# Side-chain substitutions in a nanobody against an HD domain-containing protein

The target was an HD domain-containing protein from metagenomes.

Target sequence: MIYNDEIFDILFDVLEGTQGIVQMDEHHPEGDVFNHSLQVLYWAFKETDDTDLILAAMLHDIGKAENSLGHEKIAIELLKDHVSVKTLWLIEHHMRIWYLILGEMRRLGKVRYLIRHPWLPELVQLARWDKLGRNPRRIIKYDRQYIKDRLNKCVERKYIIN

Starting nanobody, numbered sequentially along the chain: QVQLVESGGGLVQAGGSLRLSCAASGYTSSRYSMGWYRQAPGKERELVAGILVGLGSPYYADSVKGRFTISRDNAKNTVYLQMNSLKPEDTAVYYCAAREYGPGGKTYWGQGTQVTVSS

Computed backbone of the complex, before any changes:
């Protein structure tokens, strides 16, 4: 569960503002940022009940509403008081994990940090969904109440970090 | 419909300070962001700082973090950029931007204000 309904609604309004932000490079054939975010969320809903990971999937590109350059840092600043440390960590590292997977990471200290991190499996899942969420033929139409209902059904103790 | 009124630019010596203001009018929603971008000659426009109205969380470009502070006066729908410890590389035209949240939300730009930092 995210902190409360008002914060979720504000964050989702920001996310919806990424509709029509077209990414014209070879890495984003699916069209706009909002559709990409919902495709990643679709895979998360299909494969996990971890609400921290689901929120990371939904929100990882939210900073692009403000600026494409440095969007992951913008996302961290927007979210840091409103989501869990796990969600923030996943968003922070989701782009760099591909360098590790491909054997291209040159800083050995960074490699050791990621390999040993207890949230590495979730990070790898998020990276996979991020890649899968680039299907130009898939349109995901979730309304915010459906997303809220799905998050509430992910049974966790009341200490789910928001 | 939405109008942005900027003020506060000018010429200042390196190490000095300036305060930019941007007042927004014509908004019907309390859910928008406001921020500052800058463009130096021959360079692309870049983000300087921003704030989400409703969340209150500021964000900064790395190049200005610790020197610039963005703040908001809720009663006036105005954002300020306090620029301290100015450097010649901060010289640029500074643009206020406002962005409405939600589908079909638009971005509005001010006309820009020149900031010049002399050595």
């Amino acid at each position: 569960m995210i902190y409360n309904d008002e914060i979720f609604d504000i964050l989702f309004d920001v996310l919806e503002g990424t509709q029509g932000i077209v990414q014209m490079d070879e890495h984003h054939p699916e069209g706009d940022v909002f559709n990409h975010s919902l495709q990643v969320l679709y895979w998360a809903f299909k494969e996990t009940d971890d609400t921290d990971l689901i929120l990371a999937a939904m929100l990882h590109d939210i900073g692009k509403a403000e600026n494409s350059l440095g969007h992951e840092k913008i996302a961290i600043e927007l979210l840091k008081d409103h989501v869990s440390v796990k969600t923030l960590w996943l968003i922070e590292h989701h782009m760099r994990i591909w360098y590790l997977i491909l054997g291209e990471m040159r800083r050995l200290g960074k490699v050791r940090y990621l390999i040993r991190h207890p949230w590495l499996p979730e990070l790898v899942q998020l990276a996979r969904w991020d890649k899968l969420g680039r299907n130009p033929r898939r349109i995901i139409k979730y309304d915010r109440q459906y997303i809220k209902d799905r998050l509430n059904k992910c049974v966790e103790r009341k200490y789910i970090i928001n | 419909q939405v109008q942005l009124v900027e003020s506060g630019g000018g010429l200042v010596q390196a190490g000095g300070s300036l305060r930019l203001s941007c007042a927004a009018s014509g908004y019907t929603s309390s859910r928008y962001s406001m921020g500052w971008y800058r463009q130096a000659p021959g360079k692309e426009r870049e983000l300087v700082a921003g704030i989400l109205v409703g969340l209150g969380s500021p964000y900064y470009a790395d190049s200005v973090k610790g020197r610039f502070t963005i703040s908001r006066d809720n009663a006036k729908n105005t954002v300020y950029l306090q620029m301290n410890s100015l450097k010649p590389e901060d010289t640029a035209v500074y643009y206020c931007a406002a962005r409405e949240y939600g589908p079909g939300g638009k971005t509005y730009w001010g006309q820009g204000t020149q900031v010049t930092v002399s050595s």

All structures and outcomes here are computed predictions, and none was tested by experiment.

## 1. G104N

The first variant replaced G104 in the nanobody's CDR3, a glycine that made no lasting contact with the target, with asparagine. The modelled interaction was essentially unchanged, so the starting design remained the parent sequence, the one on which the next variant was built. N104 did not engage the target either, and its amide apparently had no partner within reach.

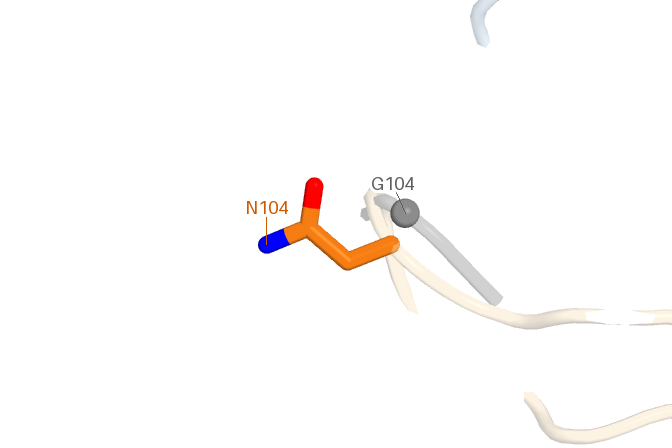
Close-up of G104N, with no target residue near enough to draw; in the close-ups the old side chain is gray, the new one orange and target residues blue. The close-ups each come from a single predicted structure, whose polar contacts are dashed; only those that persist from model to model count as bonds in the text.

## 2. G54A

G54A added a methyl group in CDR2, where the glycine had only grazed I10 on a target helix. The substitution was computed to be favorable and entered the parent sequence.

A54 now rested against target I10, and the binder's nearby S57 gained a contact with target L78. The methyl probably filled a small gap beside the hydrophobic isoleucine. Alanine also allows fewer backbone conformations than glycine, which may have steadied the loop.

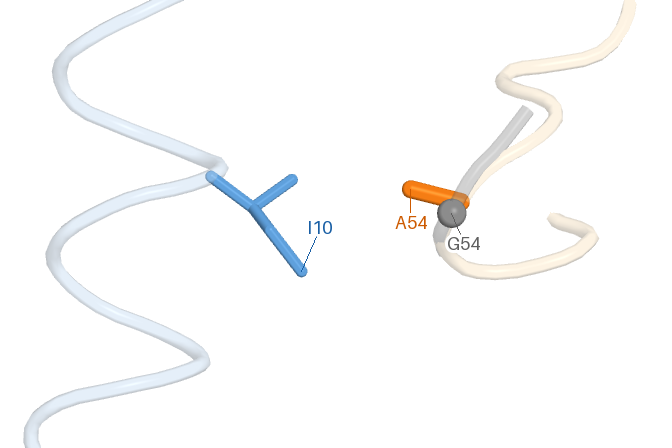
Close-up of G54A with target residue I10.

## 3. Y59V

Y59 in CDR2 formed a hydrogen bond with target E66 and lay against that residue as well as the target's I74, E77 and L78. With valine in its place, the modelled interaction became much weaker, and the variant was dropped.

The nanobody could no longer be placed reliably on the target. Valine is hydrophobic, but it is short and has no hydroxyl, so it presumably could neither cover the helical surface as the ring had nor bond to the glutamate.

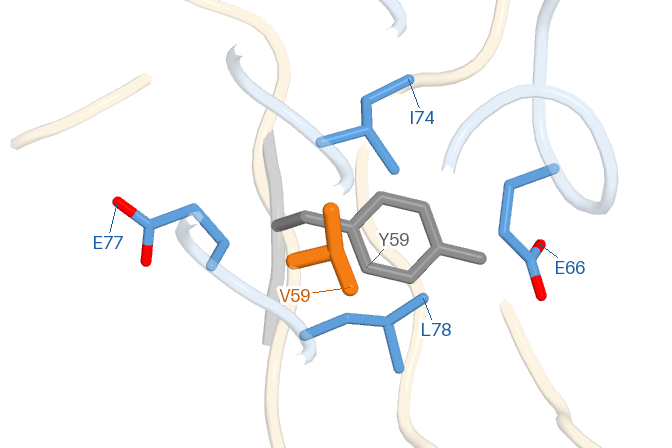
Close-up of Y59V with target residues E66, I74, E77 and L78.

## 4. R31Y

R31Y put a tyrosine into CDR1 in place of an arginine that formed a salt bridge with target D13. This was computed to be strongly unfavorable, and the parent sequence kept R31.

Y31 found no stable partner. The neighboring binder residue Y32 instead met target V14 and G17 and formed a hydrogen bond with the V14 backbone. Meanwhile the binder's A54 lost target I10, its Y59 lost target E77, and its Y101 lost target V14. Losses across all three CDRs suggest that the salt bridge had helped to position the whole nanobody, a job a neutral ring could not take over.

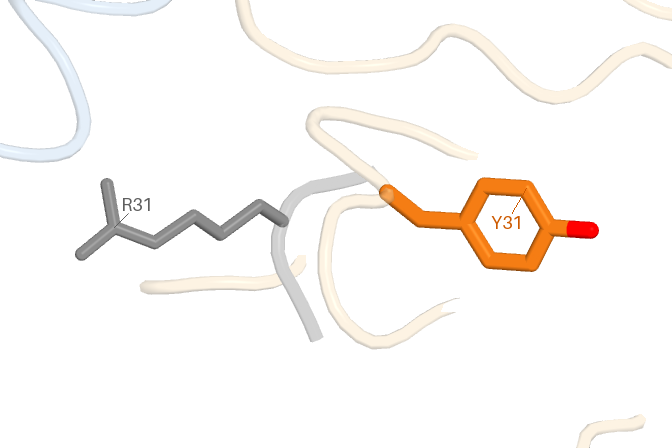
Close-up of R31Y, with the old binder laid onto the new pose and no target residue near enough to draw.

## 5. Y101V, G102S and P103T

Three consecutive CDR3 residues changed together. Y101 had leaned on target D13 and V14, G102 had shared a backbone-to-backbone hydrogen bond with target D13, and P103 had sat against target E16. The modelled interaction weakened sharply, and none of the substitutions was kept.

No dependable arrangement of the complex emerged. Removing the aromatic ring could have cost contact surface, while replacing a glycine and a proline could have reshaped the loop. This variant could not separate those effects.

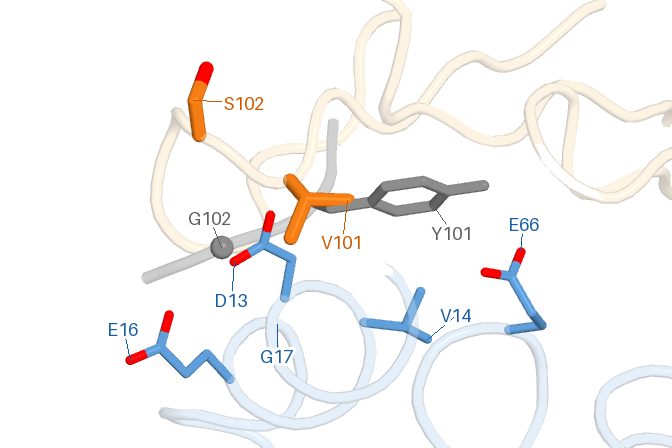
Close-up of Y101V and G102S with target residues D13, V14, E16, G17 and E66.

## 6. V53I

V53I slightly lengthened a CDR2 side chain that had no persistent contact with the target. It was computed to be neutral, and the parent sequence stayed as it was. I53 also remained out of contact, so the extra carbon seems to have added nothing to the interface.

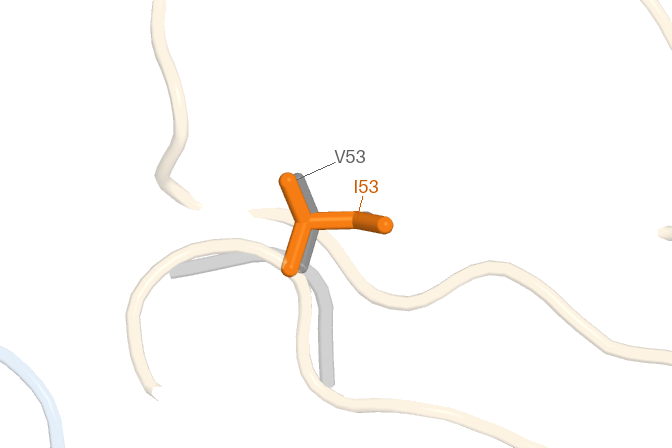
Close-up of V53I, with no target residue near enough to draw.

## 7. P103G

Here the CDR3 proline that sat against target E16 was changed on its own, to glycine. The modelled interaction held about level, and the substitution was not carried forward.

G103 gave up the contact with target E16, while the binder's R31 settled more closely against target D13. Either the proline's contact was worth little or the gain elsewhere offset it. In both cases, the rigid ring appeared dispensable.

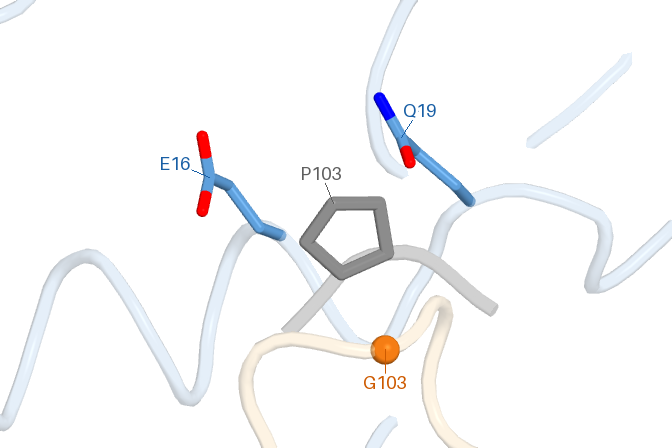
Close-up of P103G with target residues E16 and Q19.

## 8. P58T

P58, next to Y59 in CDR2, only brushed target E77. Replacing it with threonine made the modelled interaction stronger, and T58 joined A54 in the parent sequence.

T58 touched target E77 just as lightly, so the contacts did not explain the gain. One possibility is that lifting proline's constraint on the backbone let the adjacent residues sit more comfortably.

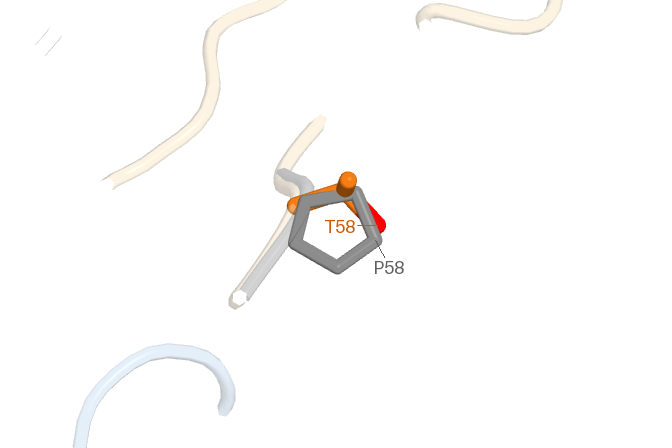
Close-up of P58T, with no target residue near enough to draw.

## 9. R31S, S57Y and Y101S

This variant altered each CDR. R31 had supplied the salt bridge to target D13, S57 had contacted target L78, and Y101 had covered target D13 and V14. The combination was computed to be highly unfavorable and was discarded.

The prediction did not settle on a trustworthy binding position. The serines removed both a charge and a ring from around target D13, and the tyrosine may have crowded a spot that had suited serine. Any of these could have contributed.

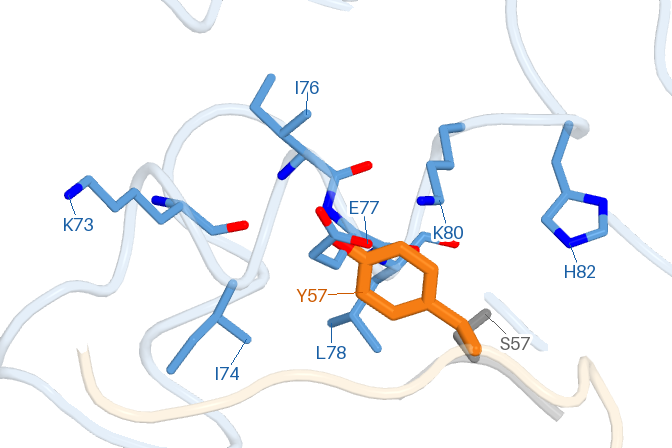
Close-up of S57Y, with the variant laid onto the earlier design's pose, showing target residues K73, I74, I76, E77, L78, K80 and H82.

## 10. Y101D

Y101D exchanged the CDR3 tyrosine lying over target D13 and V14 for aspartate, with no other substitution. The modelled interaction got far weaker, so Y101 stayed.

Again the complex could not be modelled with confidence, and this time a single position was responsible. Loss of the broad aromatic surface is the likeliest reason, and the earlier variants carrying valine or serine here shared that loss. Aspartate may have added repulsion from target D13 and E66.

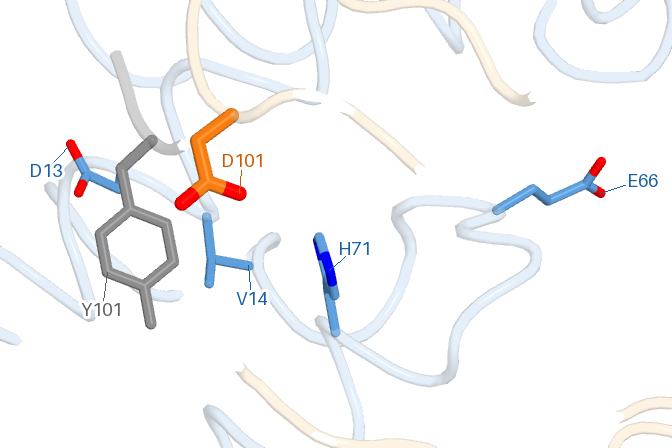
Close-up of Y101D with target residues D13, V14, E66 and H71.

## 11. A54R, Y59R and Y101R

Arginine was introduced at three binder positions. A54 had touched target I10, Y59 had bonded to target E66 while spanning I74, E77 and L78, and Y101 had rested on target D13 and V14. The set was computed to be very unfavorable, leaving the parent sequence unchanged.

No convincing docked structure was obtained. Although this face of the target is rich in acidic residues, added positive charge apparently could not replace close fit against its hydrophobic ones. The damage could not be assigned to one arginine, but each tyrosine had already proved sensitive on its own.

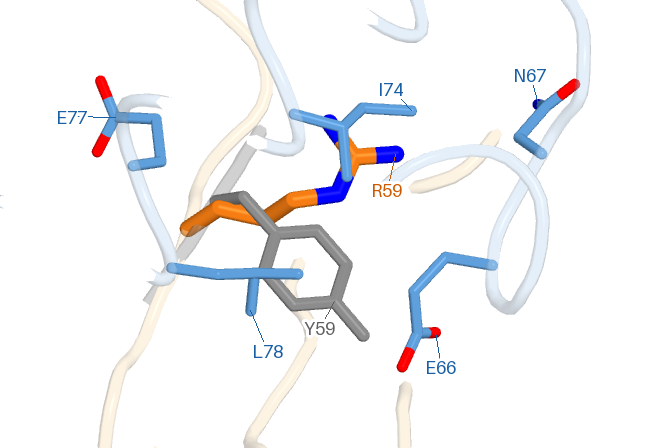
Close-up of Y59R with target residues E66, N67, I74, E77 and L78.

## 12. Y32A

In the parent sequence, Y32 of CDR1 made no sustained contact with the target. Trimming it to alanine left the modelled interaction about the same, and the variant was not adopted. A32 was likewise out of contact. Unlike the tyrosines at binder positions 59 and 101, this one seemed to contribute little.

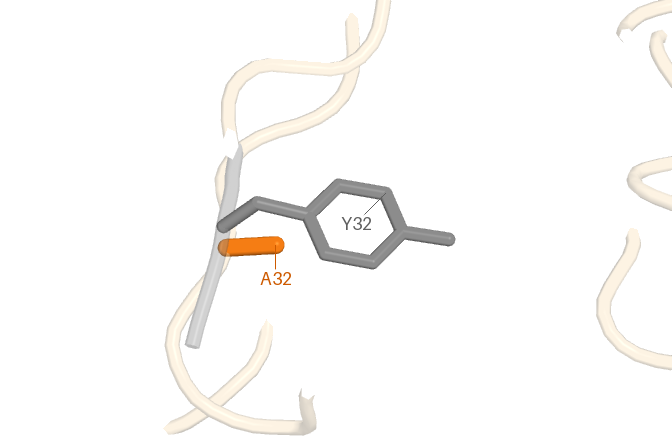
Close-up of Y32A, with no target residue near enough to draw.

## 13. R99Q

R99Q replaced a CDR3 arginine that was in light contact with target A65 and E66. The substitution was computed to be unfavorable, and R99 was retained.

Q99 did form a hydrogen bond with the backbone of target A65, but it carried no charge. The arginine's attraction to the acidic target E66, which can act without tight contact, was probably worth more than the new bond.

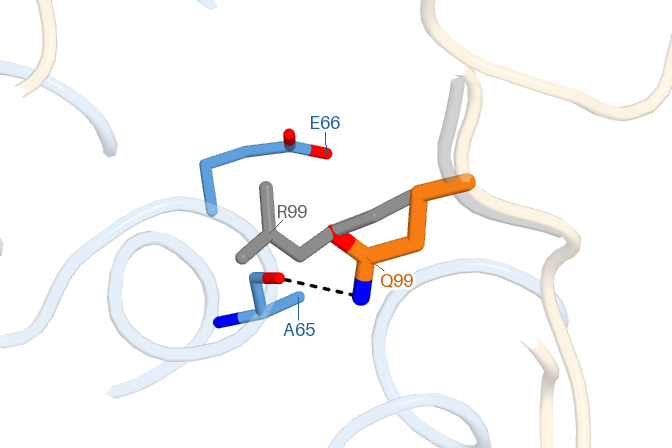
Close-up of R99Q with target residues A65 and E66.

## 14. A54L, L55W and P103T

Two CDR2 side chains were enlarged: A54, which met target I10, and L55, which met target I10 and H82. In CDR3, P103, which lay against target E16, became threonine. Together these made the modelled interaction much weaker, and all were left behind.

L54 still touched target I10, and W55 reached target I7 and L11 in addition to I10 and H82. T103 made a backbone hydrogen bond with target E16, and the binder's Y101 gained a hydrogen bond to target E66. These richer contacts did not account for the outcome. The bulkier CDR2 may have fitted with strain, but none of the substitutions was tested alone.

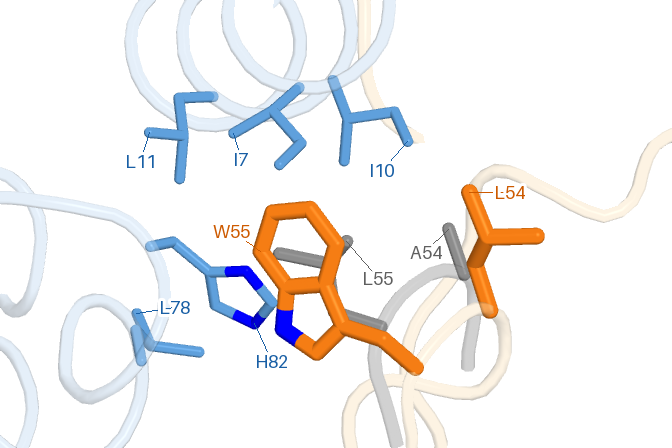
Close-up of L55W and A54L with target residues I7, I10, L11, L78 and H82.

## 15. Y32A, E100Q and G105A

Y32A in CDR1 was combined with E100Q and G105A in CDR3. None of the original residues had a regular contact with the target. This variant was computed to be favorable and became the parent sequence.

The new residues did not engage the target either, but their neighbors shifted. The binder's R31 gained contacts with target D9 and I10, and its Y101 reached target G17. In exchange, binder G102 lost its backbone hydrogen bond with target D13, and binder P103 left target E16.

Because Y32A alone had been neutral, the gain probably involved the CDR3 substitutions or the combination. E100Q removed a negative charge near an acidic surface, and G105A may have stiffened the loop, but neither could be credited individually.

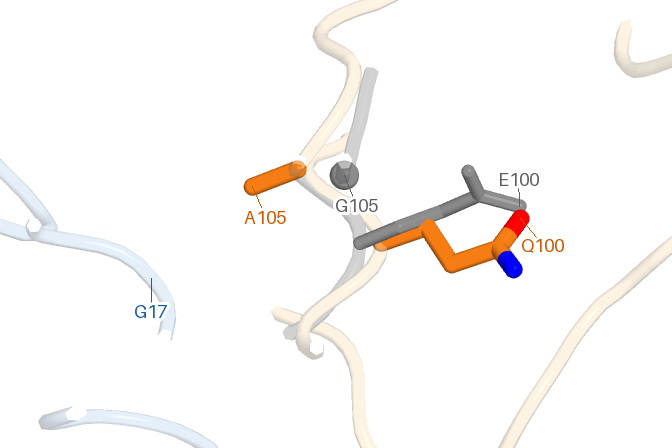
Close-up of G105A and E100Q with target residue G17.

## 16. S33N

S33 in CDR1 formed a hydrogen bond with target E66, and S33N put a larger polar side chain in its place. The modelled interaction became far weaker, so the serine was kept.

N33 preserved the hydrogen bond and also pressed against target E66. However, the binder's R99 lost its close contact with that glutamate, its R31 lost target I10, and its Y101 lost target G17. The amide was probably too large for a site shared by several binder side chains, and kept its own bond at their expense.

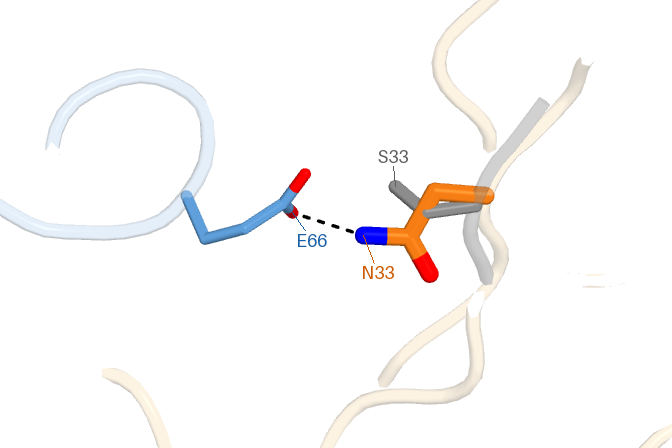
Close-up of S33N with target residue E66.

## The resulting design

The best design was variant 15, which differed from the start by Y32A, G54A, P58T, E100Q and G105A. Its modelled interaction was much stronger than that of the starting nanobody, and its interface was predicted with confidence.

Final sequence: QVQLVESGGGLVQAGGSLRLSCAASGYTSSRASMGWYRQAPGKERELVAGILVALGSTYYADSVKGRFTISRDNAKNTVYLQMNSLKPEDTAVYYCAARQYGPGAKTYWGQGTQVTVSS

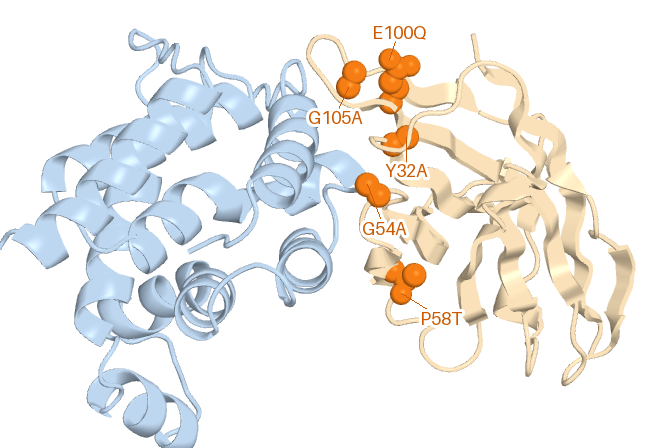
The whole final complex, with the target in pale blue, the binder in pale orange and the side chains that differ from the start as orange spheres.

## What this target wants from a binder

The predictions favored a binder that combined polar bonds to target E66 and D13 with close coverage of the neighboring helices. In the final model, target E66 took hydrogen bonds from the binder's S33, Y59 and Y101 and a salt bridge from R99, while binder Y37 and R99 bonded to its backbone. Target D13 paired with binder R31, despite the like charge of target R144 nearby.

The preferred binder side chains were therefore arginine at 31 and 99, a small hydroxyl at 33, and tyrosine at 59 and 101. Y59 also covered target I74 and E77, and Y101 covered target D13, V14, G17 and A65.

Modestly sized CDR2 residues suited the largely hydrophobic patch formed by target I10, L11, V14, L78 and H82. Alanine was favored over glycine at binder position 54, alongside L52, L55 and S57, and threonine over proline at 58. The framework contacts of binder L47 with target N67 and binder D62 with target K73 were present but never varied.

The predictions argued against removing either interface tyrosine, neutralizing either arginine or enlarging S33, and gave no support to bulkier residues at 54, 55 or 57, though these were tried only in combinations. They favored keeping the anchors intact and making small adjustments beside them, since extra contacts alone did not ensure a stronger modelled interaction.